Student: Which surface of the target does this nanobody cover?

Tutor: A stretch of loop and the helix that follows it, on a 3-[(3aS,4S,7aS)-7a-methyl-1,5-dioxo-octahydro-1H-inden-4-yl]propanoyl:CoA ligase from Synergistetes bacterium ADurb.BinA166. Every structure and binding effect we discuss is computed, not measured.

Student: Here is the target sequence, possibly just one domain: MYPQEVEAILQTHPAIEQAIVVGIPHQVNGEVPKAYVKKKQGESLTPREVIDFCKKHLAHYKVPRSVEFIDAFPLSSTGKVLRRMLKKEAASNV

And here is the starting nanobody: QVQLQESGGGLVQAGGSLRLSCAASGSISRKSFMGWYRQAPGKQREFVAISGSTFEIYAGSVKGRFTISRDNAKNTVYLQMNSLEPEDTAVYYCNVDGSGGRYWGQGTQVTVSA

Structure prediction before any mutation:
């Protein structure tokens, strides 16, 4: 799965400040994408709008199956997003 | 708006144990990430442990010795620190990240004597 491509597309959206995409388990497809999205302050955006935006720019299998909004990502000591934590959290809530 | 208050720090001999607590005021989502960082004198703040809703991640240097847990009913996160070493001496900071933003506590001192 190519989370960086999906993230790059999402970050072109005018209401999105940052997006982190992780793979979560799926019975049929092995892994499917979930997007964690930080909206720009004051913006209104729904998960469906995010998914529809992705459908316009990405092949179907790359479109996130779910979207969750978050105001602060968990960070490492060096200030990088703890992607493993997001992935495990996403998998736990499937 | 969330405020965090750490407690439980102190002086302990090497090999000893301490339990840190961090109580949060205000509403905290169960999906929030609650964790602990530490800063030794002259060093950068470093990651120690973080708890999501059902899963925990530890820094390699503390894995097997430290255990993070949380009580969502009390909005409190704990750090059980066993087999303490002098290198664990630091100010320990509580952290919450998530849908409500990013928050830090003021820190609690842990000192481990040889």

How do they fit together?

Tutor: We number each chain sequentially, without an antibody scheme. The binder's CDR3 lies along target residues Asp71 to Leu75, while its framework residues Tyr37 and Phe47 hydrogen-bond to target Leu75 and Ser77. CDR2 faces the helix from Arg84 to Ser92, and Phe33 of CDR1 sits between loop and helix. Each design is compared with the best so far, the template.

Student: What comes of changing binder aspartate 97 to proline?

Tutor: It ranks far worse. Asp97 rests against target Ala72, Phe73 and Pro74, whereas the proline design cannot be placed reliably. Proline restricts the backbone and may distort CDR3.

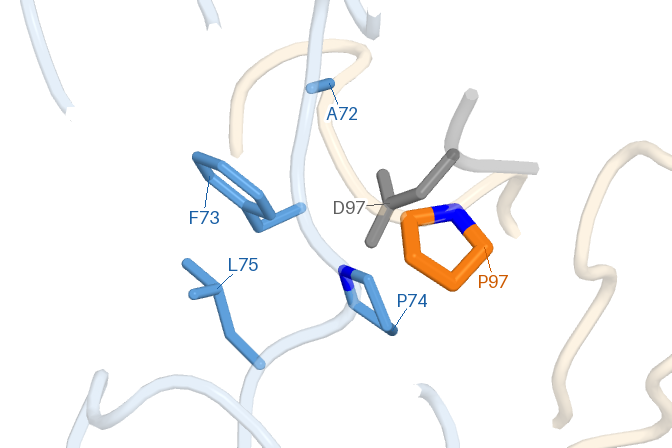
Aspartate 97 to proline, overlaid on the template's pose near target Ala72 to Leu75, with the old side chain gray, the new one orange and target residues blue. Dashes in these pictures mark polar contacts in a single prediction; the description keeps to bonds found in a majority of the models.

Student: And glutamate 56 to glutamine, in CDR2?

Tutor: That is predicted to be strongly deleterious. Glu56 has no lasting contact with the target, yet with glutamine the binding mode becomes uncertain. The contacts do not explain why.

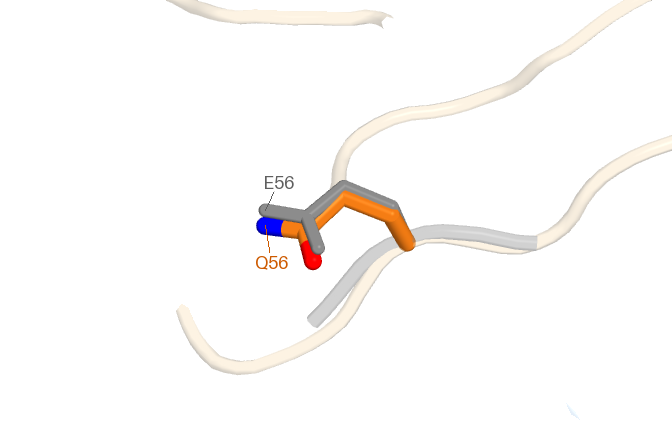
Glutamate 56 to glutamine, overlaid on the template's pose, with no target residue near enough to draw.

Student: How does glycine 98 to threonine fare?

Tutor: The modelled interaction gets much weaker. Gly98 hydrogen-bonds backbone to backbone with target Asp71 and Ala72, and with threonine no dependable arrangement emerges. So close an approach may leave little room for a side chain.

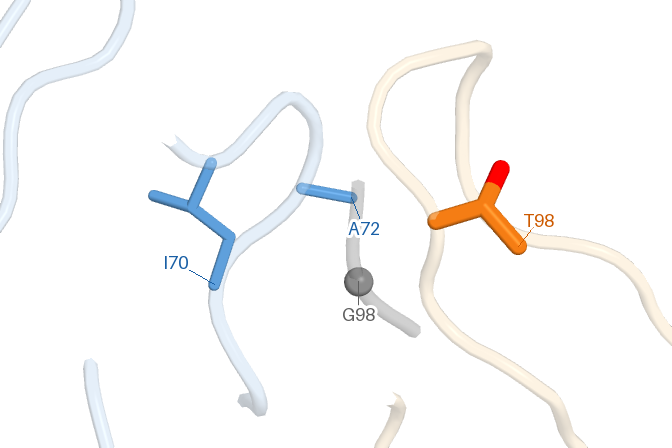
Glycine 98 to threonine, overlaid on the template's pose beside target Ile70 and Ala72.

Student: What about phenylalanine 55 to tryptophan?

Tutor: This design ranks worse. Phe55 lies against target Lys88, but the tryptophan version has no trustworthy placement. Perhaps the larger ring system fits poorly beside the helix.

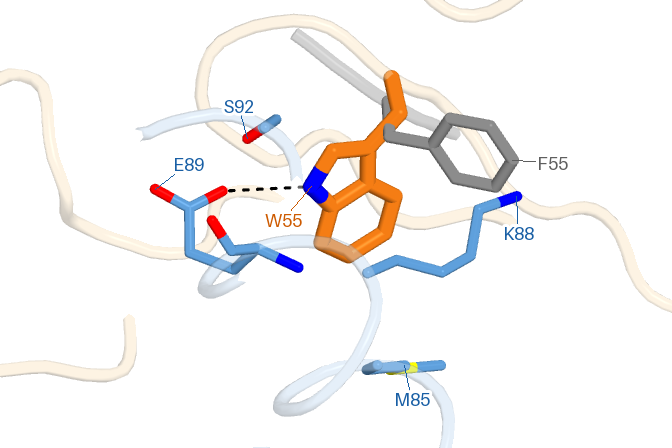
Phenylalanine 55 to tryptophan, with target Met85, Lys88, Glu89 and Ser92.

Student: Suppose we combine glycine 101 to aspartate with arginine 102 to alanine.

Tutor: The pair is predicted to be highly deleterious. In the template, Gly101 grazes target Asp71 and Ala72, and Arg102 leans on Leu75; afterwards the docking is unclear. A new negative charge near Asp71 or the loss of arginine's long side chain could be responsible, and we cannot separate them.

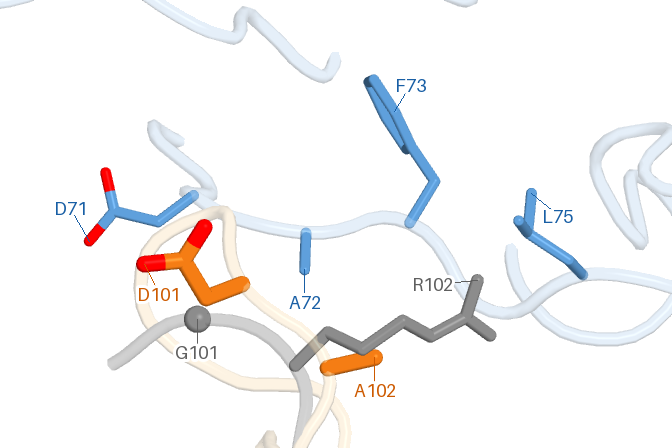
Glycine 101 to aspartate and arginine 102 to alanine, overlaid on the template's pose near target Asp71, Ala72, Phe73 and Leu75.

Student: What about glutamate 56 to glutamine together with isoleucine 57 to asparagine?

Tutor: That ranks better and becomes the template. Ile57 touches target Arg84 and Met85, while Asn57 keeps only Met85. Gln56 now brushes Met85, and binder Phe55 gains contact with Arg84. Since Gln56 alone ranks far worse, a polar residue 57 may suit this charged helix, but Asn57 is not tested alone, so the gain belongs to the pair.

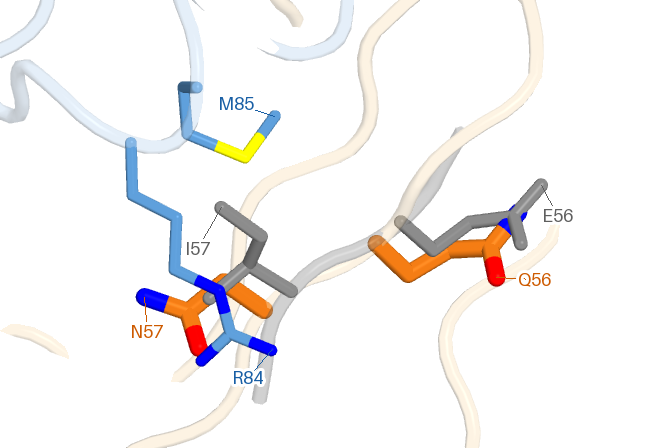
Glutamate 56 to glutamine and isoleucine 57 to asparagine, with target Arg84 and Met85.

Student: How does serine 53 to glycine turn out?

Tutor: The modelled interaction gets weaker. Ser53 hydrogen-bonds to target Glu89 through both backbone and side chain, and glycine retains only the backbone bond. The hydroxyl appears to be a useful partner for that carboxylate.

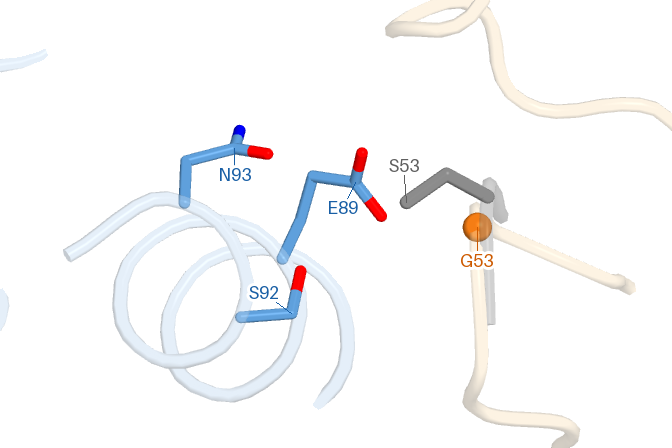
Serine 53 to glycine, with target Glu89, Ser92 and Asn93.

Student: And aspartate 97 to serine?

Tutor: It is predicted to be beneficial, and the template takes it on. Where aspartate meets target Ala72, Phe73 and Pro74, serine meets just Ala72, so added contact is not the reason. Removing a charge from beside nonpolar residues may help, and serine does so without proline's backbone constraint.

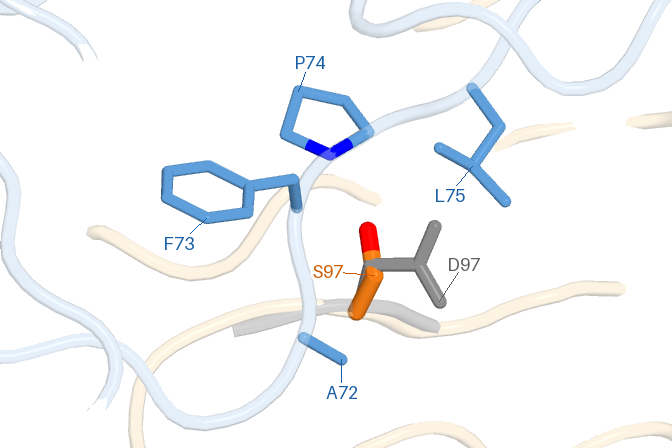
Aspartate 97 to serine, with target Ala72, Phe73, Pro74 and Leu75.

Student: What does phenylalanine 55 to methionine do?

Tutor: The modelled interaction gets stronger, so Met55 joins the template. The phenylalanine now sits against target Met85 and Lys88, whereas methionine lies along Lys88 and Ser92. Binder Thr54 loses some contact with Ser92, but the Gln56 backbone and the Asn57 side chain gain hydrogen bonds to Lys88. A slim, flexible side chain may let CDR2 settle better than either aromatic does.

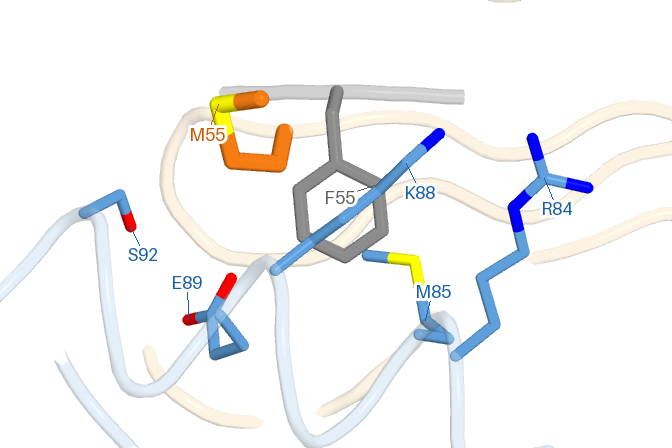
Phenylalanine 55 to methionine, with target Arg84, Met85, Lys88, Glu89 and Ser92.

Student: Then glutamine 56 to methionine?

Tutor: It ranks far worse. The backbone bond to target Lys88 disappears, and Met56 only skims Met85. Binder Asn57 also loses Lys88, and Met55 loses Ser92. Binder Lys63 moves away from the like-charged target Arg84, but that seems poor compensation for what looks like a shift of CDR2.

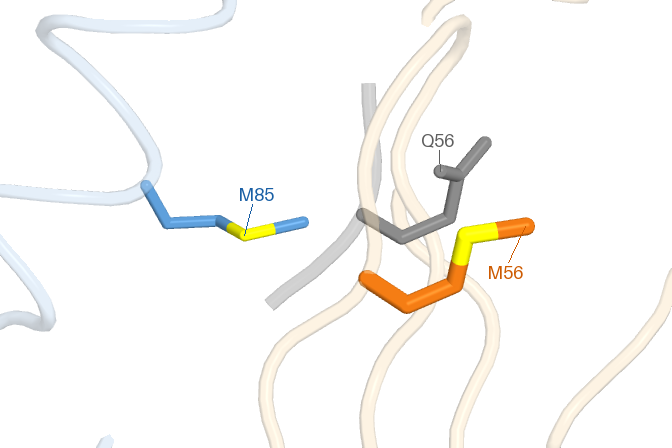
Glutamine 56 to methionine, with target Met85.

Student: How about glycine 98 to proline with serine 99 to glycine?

Tutor: Together they make the modelled interaction much weaker. The template has Gly98 bonded to the backbone of target Asp71 and Ala72, and Ser99 lightly touching Ile70 and Asp71; the new design's position is uncertain. Proline lacks an amide hydrogen to donate, a plausible cause, though Gly99 may contribute.

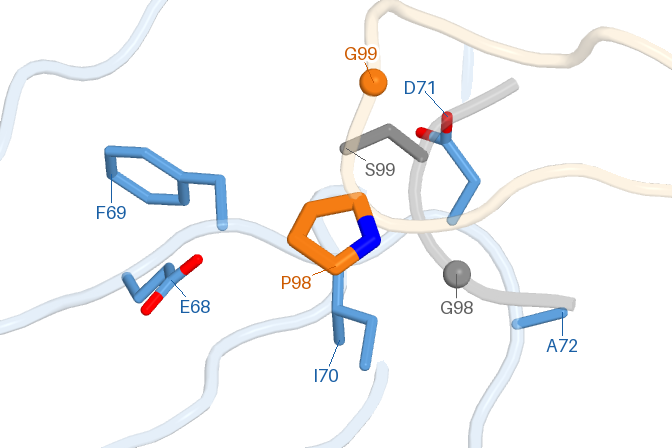
Glycine 98 to proline and serine 99 to glycine, with target Glu68 to Ala72.

Student: And glycine 100 to serine?

Tutor: This mutation is predicted to be deleterious. The Gly100 backbone hydrogen-bonds to target Asp71, while serine makes no persistent contact. Binder Asn57 also loses its bond to Lys88, and binder Lys63 again leaves Arg84. Glycine may permit a loop shape that serine disfavors.

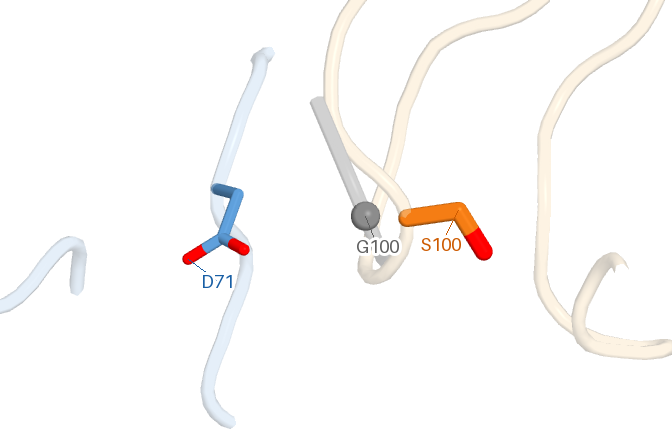
Glycine 100 to serine, with target Asp71.

Student: What happens with asparagine 57 to aspartate?

Tutor: The design ranks better and is the new template. A hydrogen bond to target Lys88 gives way to salt bridges with Arg84 and Lys88. Binder Thr54 and Met55 also gain backbone bonds to target Glu89, and Met55 nestles against it. Asparagine and aspartate are similar in size, so the negative charge is the likely cause.

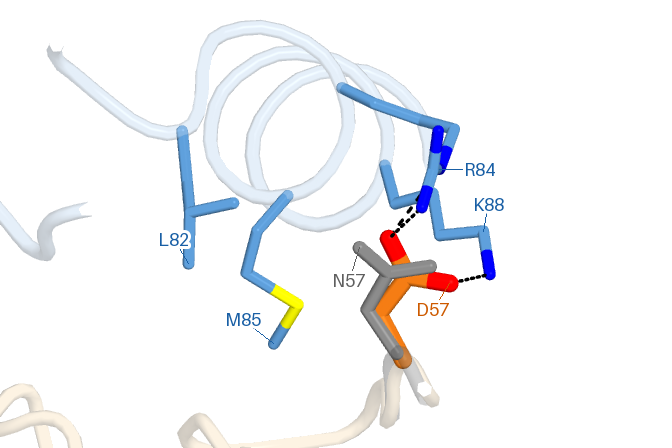
Asparagine 57 to aspartate, with target Leu82, Arg84, Met85 and Lys88.

Student: What of glutamine 56 to serine plus glycine 100 to asparagine?

Tutor: That combination ranks worse. Ser56 preserves the backbone bond to target Lys88, but Asn100 lets go of Asp71, and binder Thr54 and Met55 lose their contacts with Glu89. Position 100 is a suspect given the serine result there, although either mutation could matter.

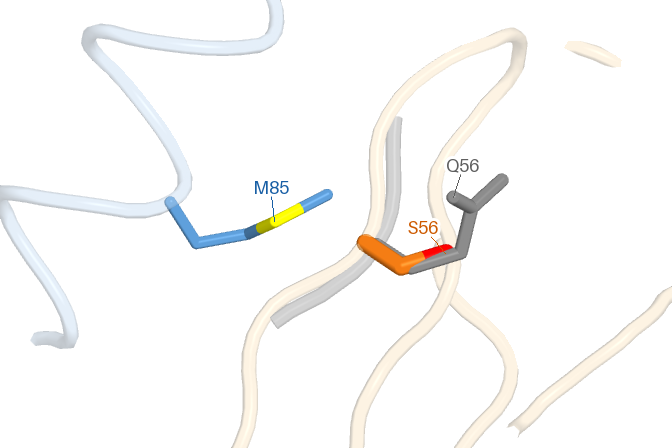
Glutamine 56 to serine, with target Met85.

Student: And glycine 98 to glutamine?

Tutor: The modelled interaction gets far weaker. The backbone bonds to target Asp71 and Ala72 fade to a faint touch. Binder Phe33 picks up target Ile70 and binder Ile50 picks up Pro74, but these apparently cannot replace the backbone pairing.

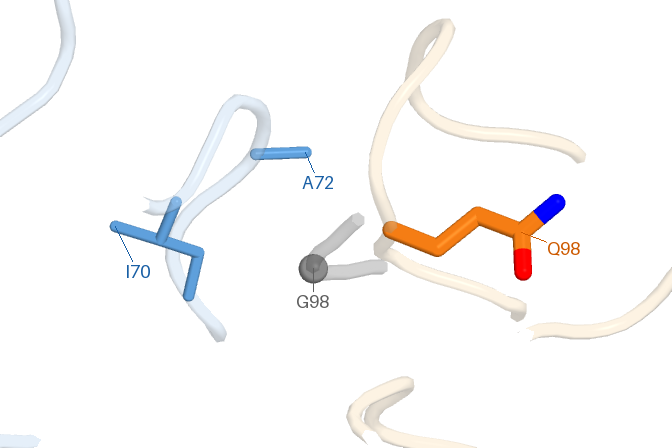
Glycine 98 to glutamine, with target Ile70 and Ala72.

Student: How does glutamine 56 to threonine with glycine 100 to leucine do?

Tutor: It is predicted to be deleterious. Thr56 keeps the backbone bond to target Lys88, while Leu100 merely grazes Asp71 instead of bonding to it. Every replacement of Gly100 loses that bond, although Thr56 may share the blame here.

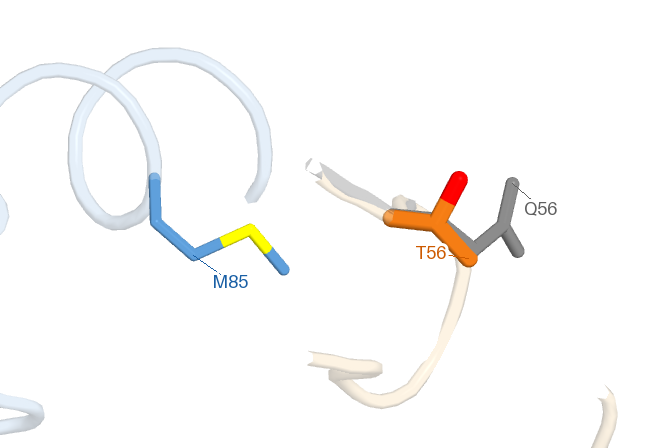
Glutamine 56 to threonine, with target Met85.

Student: Which design is best overall?

Tutor: The one carrying Met55, Gln56, Asp57 and Ser97. It ranks far better than the start, and its interface is predicted with confidence. Its sequence is: QVQLQESGGGLVQAGGSLRLSCAASGSISRKSFMGWYRQAPGKQREFVAISGSTMQDYAGSVKGRFTISRDNAKNTVYLQMNSLEPEDTAVYYCNVSGSGGRYWGQGTQVTVSA

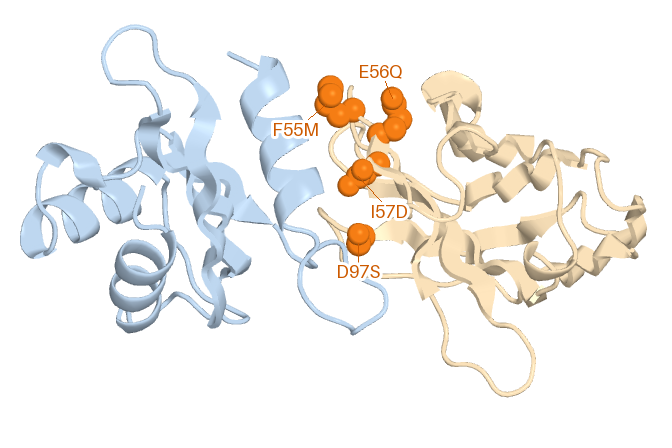
The final complex, with the target pale blue, the binder pale orange and the side chains that differ from the start as orange spheres.

Student: So what does this target want from a binder?

Tutor: Along the helix, the predictions favor an acidic residue at binder position 57 to meet target Arg84 and Lys88, flexible methionine at 55, and a hydroxyl at 53 for Glu89. Gln56 bonds to Lys88 through its backbone, but helps only in company with other mutations.

Along the target loop, they favor small, uncharged serine at binder position 97 and glycines at 98 and 100, whose backbones reach target Asp71 and, for Gly98, Ala72. Binder Phe33, Phe47 and Ile50 supply nonpolar contact across target Pro74, Leu82, Met85 and Leu86, and binder Tyr37 bonds to the Leu75 backbone, though none of those four is varied.

They disfavor tryptophan at binder position 55, methionine at 56, proline at 97, side chains at 98 or 100, and the combination of Asp101 with Ala102.